# A minibinder against CTR9

The target is the RNA polymerase-associated protein CTR9 from Euphyllophyta, possibly a single domain of it.

Target sequence: MASVYIPVQNSEEEVRVNLDQLPRDASDILDILKAEQAPLDLWLIIAREYFKQGKVDQFRQILEEGSSPEIDEYYADIRYERIAILNALGAYYSYLGKIETKQREKEEHFILATQYYNKASRIDMHEPSTWVGKGQLLLAKGEVEQASSAFKIVLEGDRDNVPALLGQVVLAPCN

Starting binder sequence: RDIVRDDPSLTDREARELFRERFRELRRGPSSGEEIERLRDMYFVIQTFAVLVGSERETREIYREFQ

This is the structural model for those sequences.
Amino acid sequence: MASVYIPVQNSEEEVRVNLDQLPRDASDILDILKAEQAPLDLWLIIAREYFKQGKVDQFRQILEEGSSPEIDEYYADIRYERIAILNALGAYYSYLGKIETKQREKEEHFILATQYYNKASRIDMHEPSTWVGKGQLLLAKGEVEQASSAFKIVLEGDRDNVPALLGQVVLAPCN
Amino acid sequence: RDIVRDDPSLTDREARELFRERFRELRRGPSSGEEIERLRDMYFVIQTFAVLVGSERETREIYREFQ
Repeated sequence: MASVYIPVQNSEEEVRVNLDQLPRDASDILDILKAEQAPLDLWLIIAREYFKQGKVDQFRQILEEGSSPEIDEYYADIRYERIAILNALGAYYSYLGKIETKQREKEEHFILATQYYNKASRIDMHEPSTWVGKGQLLLAKGEVEQASSAFKIVLEGDRDNVPALLGQVVLAPCN
Repeated sequence: RDIVRDDPSLTDREARELFRERFRELRRGPSSGEEIERLRDMYFVIQTFAVLVGSERETREIYREFQ
């Protein structure tokens, strides 16, 4: 689908957002998302589309705003999309930490990734996708045994979790 | 060569192919620690980008190939 539709508050109308023609400035989309109090899944869809187009700053801006205290409080009863936003930010900063060559910046990115995953765990301490993310962060930091242990814990609660299953294969000792 | 750092916009497609080739090589016999590290870096990239783009299908396809 090349478009998403944002419901207009107090109306049966919708704002059409063409995903092939997203604004260069993420603030234009953020203004609409906030003014119409759009469902958080639309925030995710739009942010991910920016990322697919290489517009990672816009991706970050949308998701960081969506996890800000003001926005988080408004959506306090929504669990899965809030966790998905936080896990996506955790993954983003895990990646930035992995590729960063300057030690101080690398550490700062890993701290942010940890903080976002911990926020997700405070919403649901048993969410398997968050624990897979924490395992990936440990792997990015070079802590292979701890990452493997995290994936084993995921599999105890979600035996068919594909990322954790693949992790067990990839992190197993090889001969 | 460090696929994690070379080109993020091409990482998903090329990382998947390199991962498949390297995993096959590991199954044939002993591998160096450097080869294992590259495989683990490719796994990290594949899973991380699946989360960032919201696509879990690629991870399931990769897992099926390796059983």

All structures and binding outcomes here are predictions, with no measurements behind them.

## The target helix from Val162 to Leu171 and its surroundings

The first mutant carries F23L in helix 2 of the binder, where Phe23 rests against target Val169. The change leaves the predicted hold on the target tighter than that of the starting design. Leu23 only grazes target Leu166, Val169 and Val170, but binder Ile36, Thr48 and Phe66 now reach target Pro173, Tyr95 and Val169, respectively. Hydrogen bonds from binder Val4 to target Tyr95 and from binder Tyr43 to target Gly167 are lost. The smaller side chain may let the surrounding helices settle more favorably. This mutant becomes the template, the best design so far, on which further changes are made and judged.

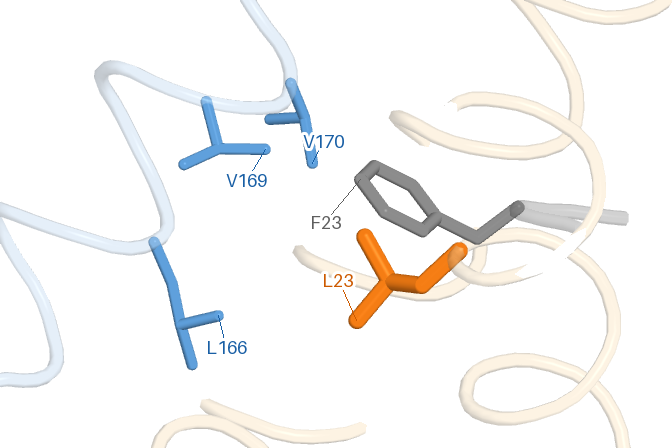
F23L is shown beside target Leu166, Val169 and Val170, with the old side chain gray, the new one orange and target residues blue. Only one of the repeated predictions is pictured each time, with dashes for its possible hydrogen bonds; the discussion ignores those that don't recur across predictions.

The next mutant combines L23G with F44L. Binder Leu23 lies at the fringe of the interface, while Phe44, in helix 3, lies against target Ser94, Tyr95, Lys98, Gln136 and Ala140. The pair is likely a large setback for predicted binding. Gly23 has no lasting contact, and Leu44 meets target Gln136, Leu139 and Ala140 but no longer reaches the helix bearing Tyr95. Glycine may loosen helix 2, and leucine may be too small to bridge two target helices, but the effects cannot be separated.

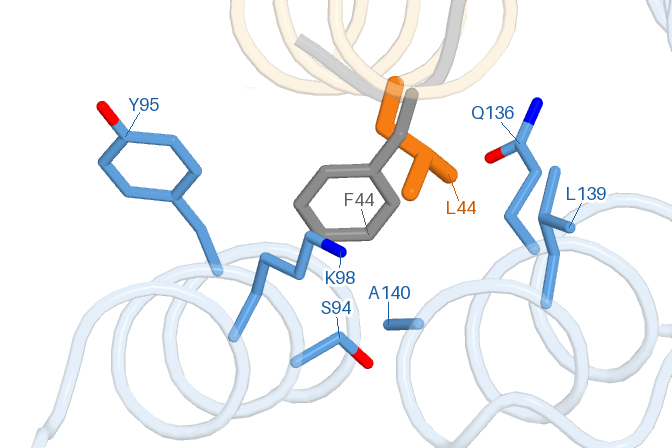
F44L is shown among target Ser94, Tyr95, Lys98, Gln136, Leu139 and Ala140.

R60P alters binder helix 4, where Arg60 touches target Val162. The change makes modelled binding weaker. Pro60 still touches that valine, while elsewhere binder Thr48 leaves target Tyr95 and binder Tyr43 regains its hydrogen bond to target Gly167. The cost probably lies in the backbone, since proline lacks the amide hydrogen that helical hydrogen bonding uses.

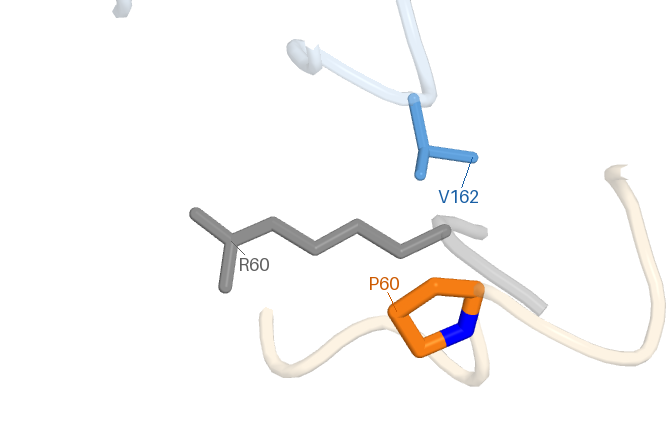
R60P is shown near target Val162, with the old binder laid onto the new pose.

R40F replaces an arginine in binder helix 3 that lies along target Leu139, Val170 and Leu171 and hydrogen-bonds to the backbone of Val170. In silico, R40F should lower affinity for the target sharply. No reliable bound arrangement emerges, so the new contacts are unknown. Arginine offers a flexible hydrocarbon stem and a tip that donates hydrogen bonds. A rigid phenyl ring cannot supply the bond and may fit the space poorly.

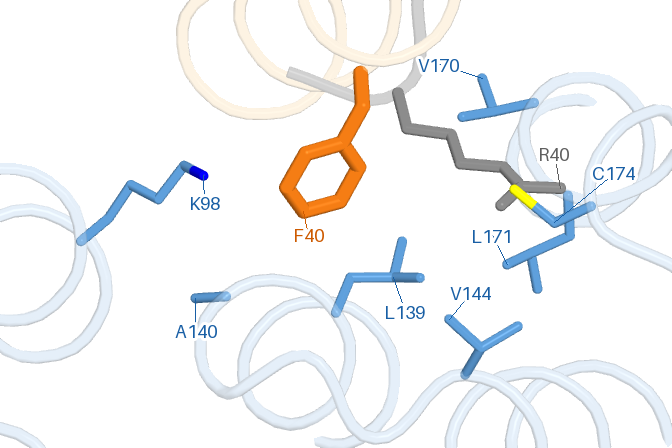
R40F is shown with nearby target residues, including Leu139, Val144, Val170 and Leu171.

One turn along, Y43V changes a binder tyrosine that contacts target Gln136, Leu139, Phe151, Leu166, Gly167 and Val170 and hydrogen-bonds to the backbone of Pro163. The Y43V variant is predicted to engage the target far less strongly than the template does. It cannot be placed on the target with confidence, so any explanation is tentative. Valine branches right next to the backbone, a shape that is less favorable in helices and may sit badly in this pocket.

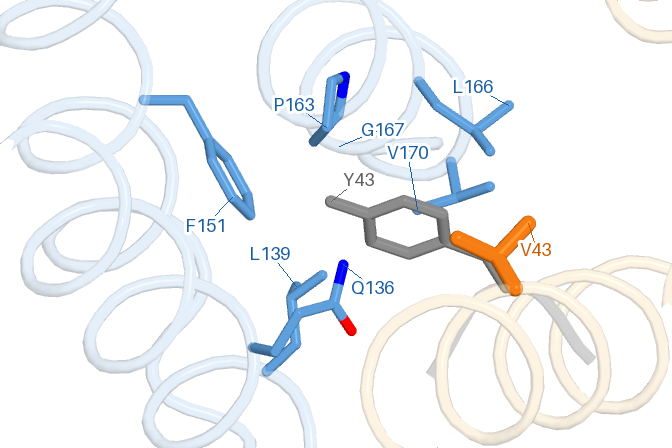
Y43V is shown among target Gln136, Leu139, Phe151, Pro163, Leu166, Gly167 and Val170.

A15G and F19A come together in binder helix 2. Ala15 makes no persistent contact, whereas Phe19 covers target Leu166 and Val170. The pair leaves the computed hold on the target much looser than the template's. Neither new residue keeps in contact with the target, and the binder shifts, parting its Ile36 from target Pro173 and its Thr48 from target Tyr95. Lost hydrophobic cover, a helix made more flexible by glycine, or both could be responsible.

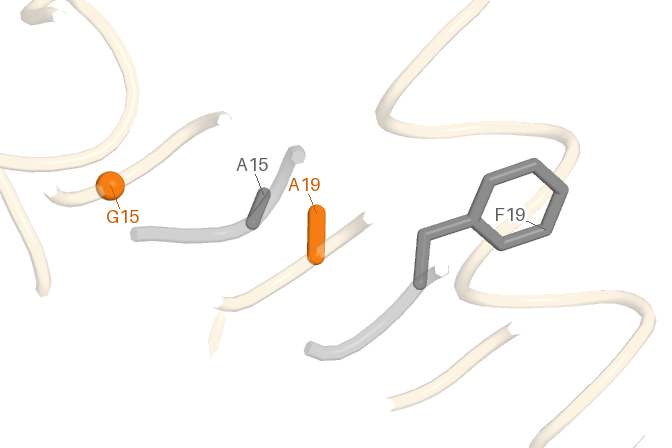
F19A and A15G are shown with the old binder laid onto the new pose.

L39M, in binder helix 3, exchanges a leucine that leans on target Val170. The change is likely a setback for predicted affinity. Met39 touches the same valine, so the contacts do not explain the result. One possibility is that the more flexible methionine costs more to fix in place. The template still carries F23L alone.

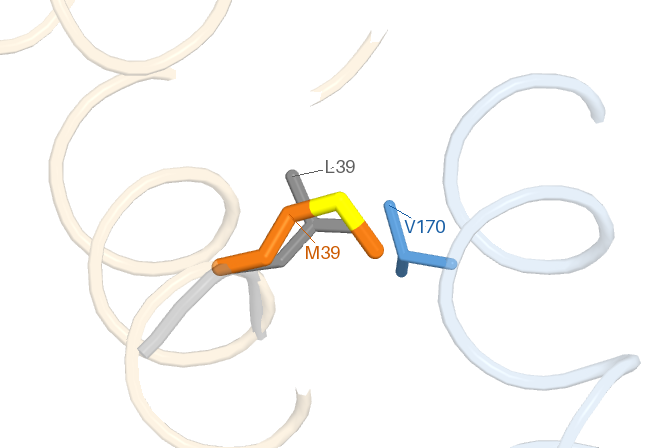
L39M is shown next to target Val170.

## The surfaces at target Lys52, Tyr95 and Leu166

S9E falls in binder helix 1, where Ser9 just brushes target Lys52. The change makes predicted binding essentially no different, and it is not kept. Although glutamate could pair with lysine, Glu9 forms no stable contact. It probably stays solvated, contributing little either way.

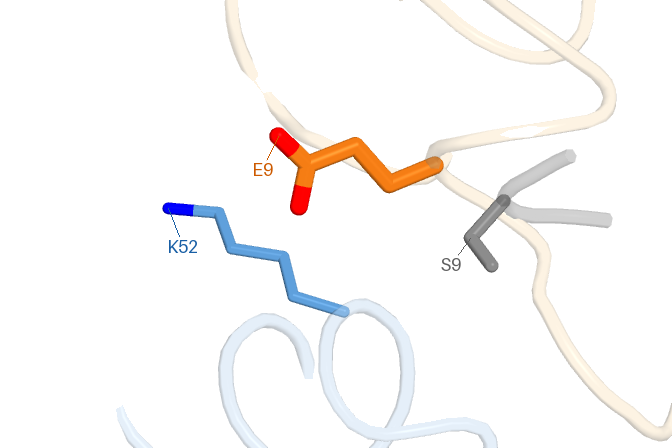
S9E is shown with target Lys52.

Another mutant pairs R22F in helix 2 with F49H in helix 3. Binder Arg22 has no regular partner on the target, and Phe49 rests on target Tyr95. In silico, the pair should raise affinity for the target. Phe22 now covers target Leu166 and Val170, while His49 makes no sustained contact. Binder Val4, Pro8 and Leu26 gain contacts with target Lys98, Tyr95 and Val169, respectively, although binder Phe19 and Leu39 give up target Val170. A new aromatic ring on a hydrophobic surface is a plausible source of the gain, but neither change is tested alone. Both enter the template.

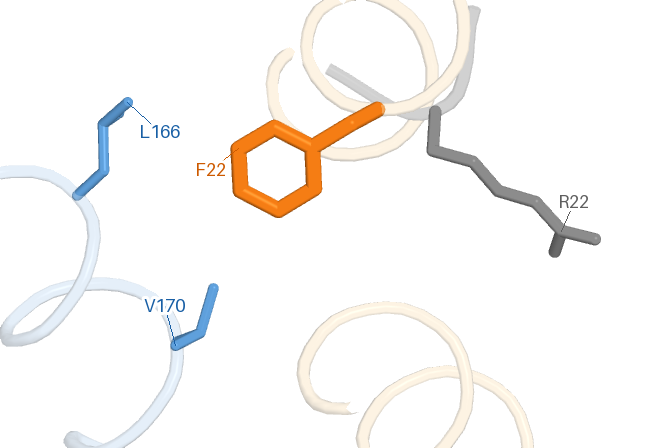
R22F is shown beside target Leu166 and Val170, with the old binder laid onto the new pose.

D7L changes an aspartate in binder helix 1 that makes only glancing contact with target Val56 and Tyr95. The D7L variant is expected to engage the target more strongly than the template does. Leu7 settles against target Tyr95, which binder Val4 and Thr48 no longer lean on. Hydrogen bonds also form from binder Arg5 to the backbone of target Ile99 and from binder Tyr43 to target Gln136. Leucine probably suits the aromatic surface better than a carboxylate, which is costly to strip of water. D7L joins the template.

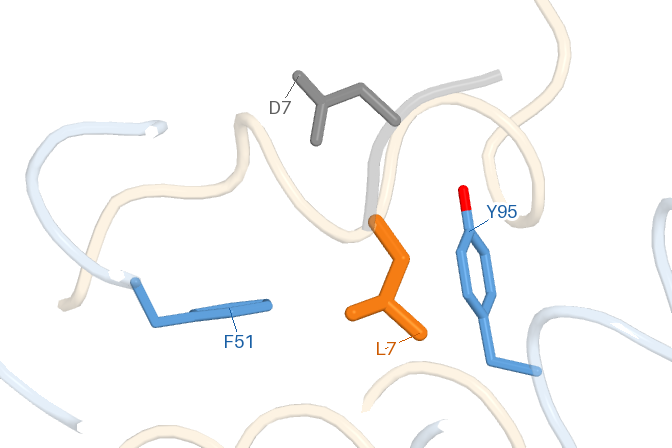
D7L is shown near target Phe51 and Tyr95, with the old binder laid onto the new pose.

## Target Val169 and the pocket beside Gln136

L26V shortens a side chain in binder helix 2 that sits on target Val169. It leaves the modelled hold on the target about as it was. Val26 only skims that residue, while binder Arg40 picks up target Leu139 and binder Phe44 picks up target Ser94. Either close packing here matters little or the gains offset its loss. The template keeps Leu26.

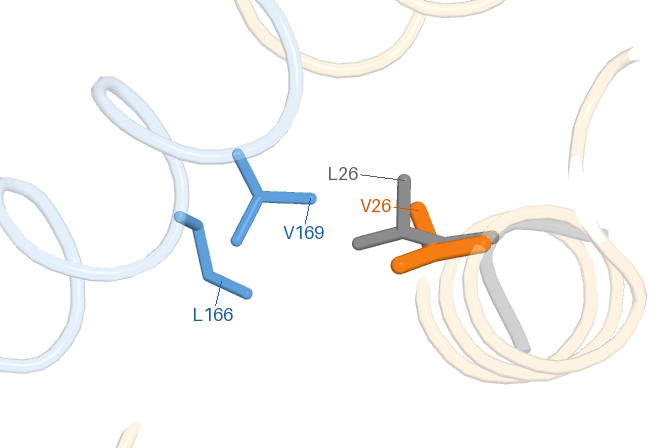
L26V is shown beside target Leu166 and Val169.

Y43L returns to binder Tyr43, which in this template lies among target Gln136, Leu139, Phe151, Leu166, Gly167 and Val170, with hydrogen bonds to Gln136 and the backbone of Pro163. For predicted binding, Y43L is likely a wash. Leu43 retains only target Leu166 and Val170, but binder Gln47 now hydrogen-bonds to target Gln136, which may compensate. Leucine suits a helix better than valine, a possible reason for their different outcomes, although the template has also changed between them. Tyr43 stays.

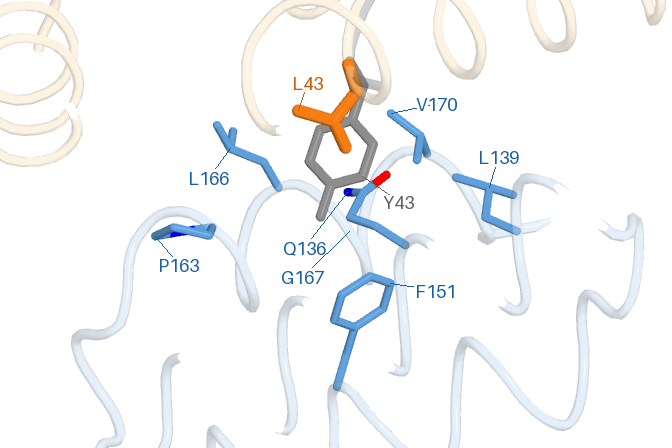
Y43L is shown with surrounding target residues, including Gln136, Phe151, Leu166 and Val170.

D12E and Y43F are made together. Binder Asp12, in helix 2, lightly touches target Lys52, and binder Tyr43 fills its pocket with hydrogen bonds to target Gln136 and Pro163. The pair makes computed binding much the same. Glu12 forms a salt bridge with target Lys52, while Phe43 keeps most of the ring's packing without the hydrogen bonds. A gain may cancel a loss, or both may be minor. Neither change is carried forward.

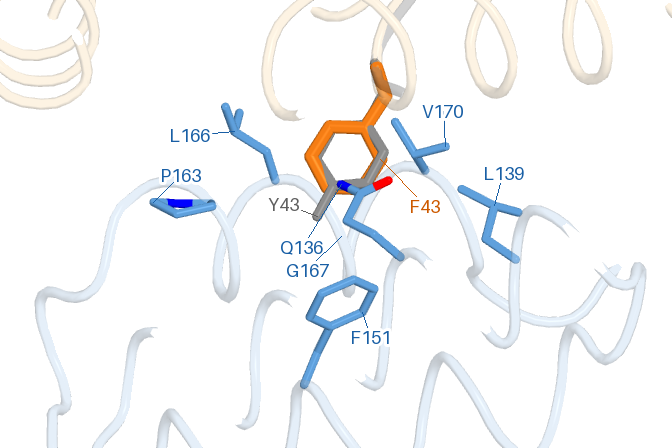
Y43F is shown with surrounding target residues, including Gln136, Leu139, Phe151 and Pro163.

Y43N puts a small polar amide in place of the same binder ring, which spans the pocket from target Gln136 to Val170. In silico, Y43N should not appreciably alter affinity for the target. Asn43 hydrogen-bonds to target Gln136 and touches Val170, and binder Arg40 and Phe44 gain target Leu139 and Ser94, respectively. This template evidently needs no large ring here. Since asparagine is itself a weak helix former, valine's branched shape or the earlier template may explain Y43V better than size or helix preference alone. The template is unchanged.

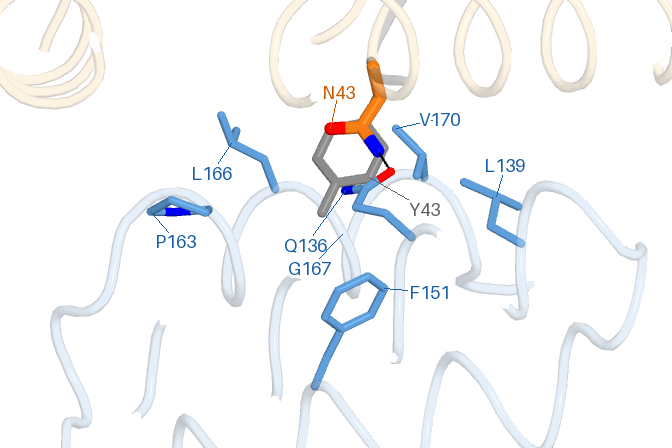
Y43N is shown with surrounding target residues, including Gln136, Pro163, Leu166 and Val170.

## The aromatic patch around target Phe51

L52R changes a leucine in binder helix 3 that nestles among target Phe51, Phe59, Ala91 and Tyr92. The L52R variant is predicted to engage the target far less strongly than the template does. Arg52 keeps only target Phe51. Binder Pro8 loses its own contact with that ring, and binder Tyr43 loses its hydrogen bond to target Gln136. The charged tip probably cannot be buried in so hydrophobic a site, leaving the space unfilled. Leu52 is retained.

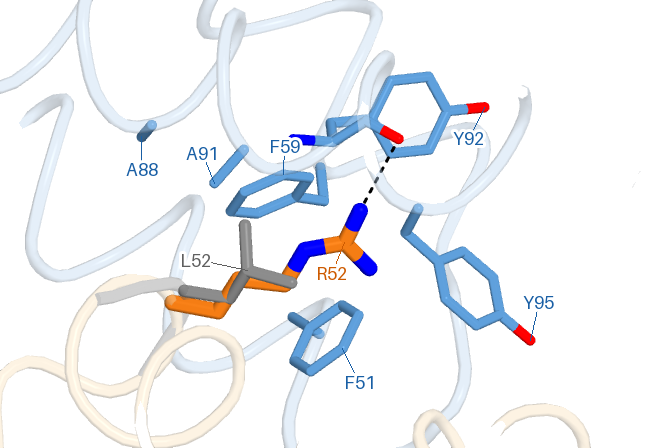
L52R is shown among target Phe51, Phe59, Ala88, Ala91, Tyr92 and Tyr95.

## The whole interface

The best design carries D7L, R22F, F23L and F49H. It is predicted to bind far better than the starting design, and its interface is modelled with confidence.

Final binder sequence: RDIVRDLPSLTDREARELFREFLRELRRGPSSGEEIERLRDMYFVIQTHAVLVGSERETREIYREFQ

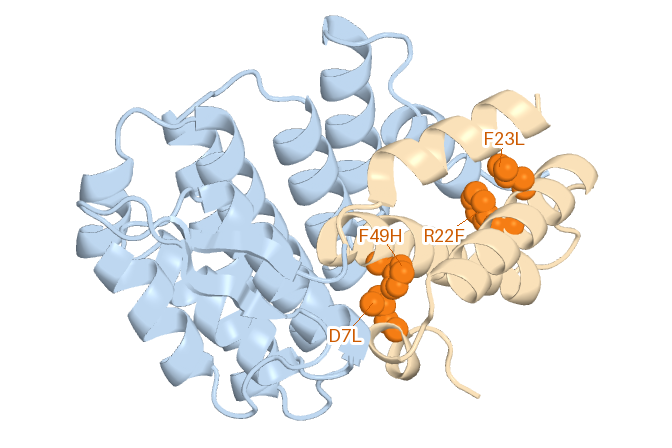
The final complex is shown with the target pale blue, the binder pale orange and the side chains that differ from the start as orange spheres.

The predictions favor an interface carried by binder helix 3. Position 52 calls for a hydrophobic side chain such as leucine among the target's aromatic rings, and position 40 for arginine, which both packs and bonds to the backbone of target Val170. Binder Phe44 bridges target Tyr95 and Ala140 and seems worth keeping, though it is changed only in a pair. Binder position 43 is more forgiving than its extensive contacts suggest, accepting tyrosine, leucine, asparagine or, alongside D12E, phenylalanine in the final template.

On the flanks, the predictions favor hydrophobic cover, with binder Leu7 on target Tyr95 and leucine over phenylalanine at binder position 23. Paired changes also point to binder Phe19 and Phe22 against target Leu166. Acidic changes near target Lys52 bring no evident gain. The binder changes to avoid are arginine at 52, phenylalanine at 40, valine at 43, methionine at 39, proline at 60, and helix 2 glycines combined with the loss of an interface ring.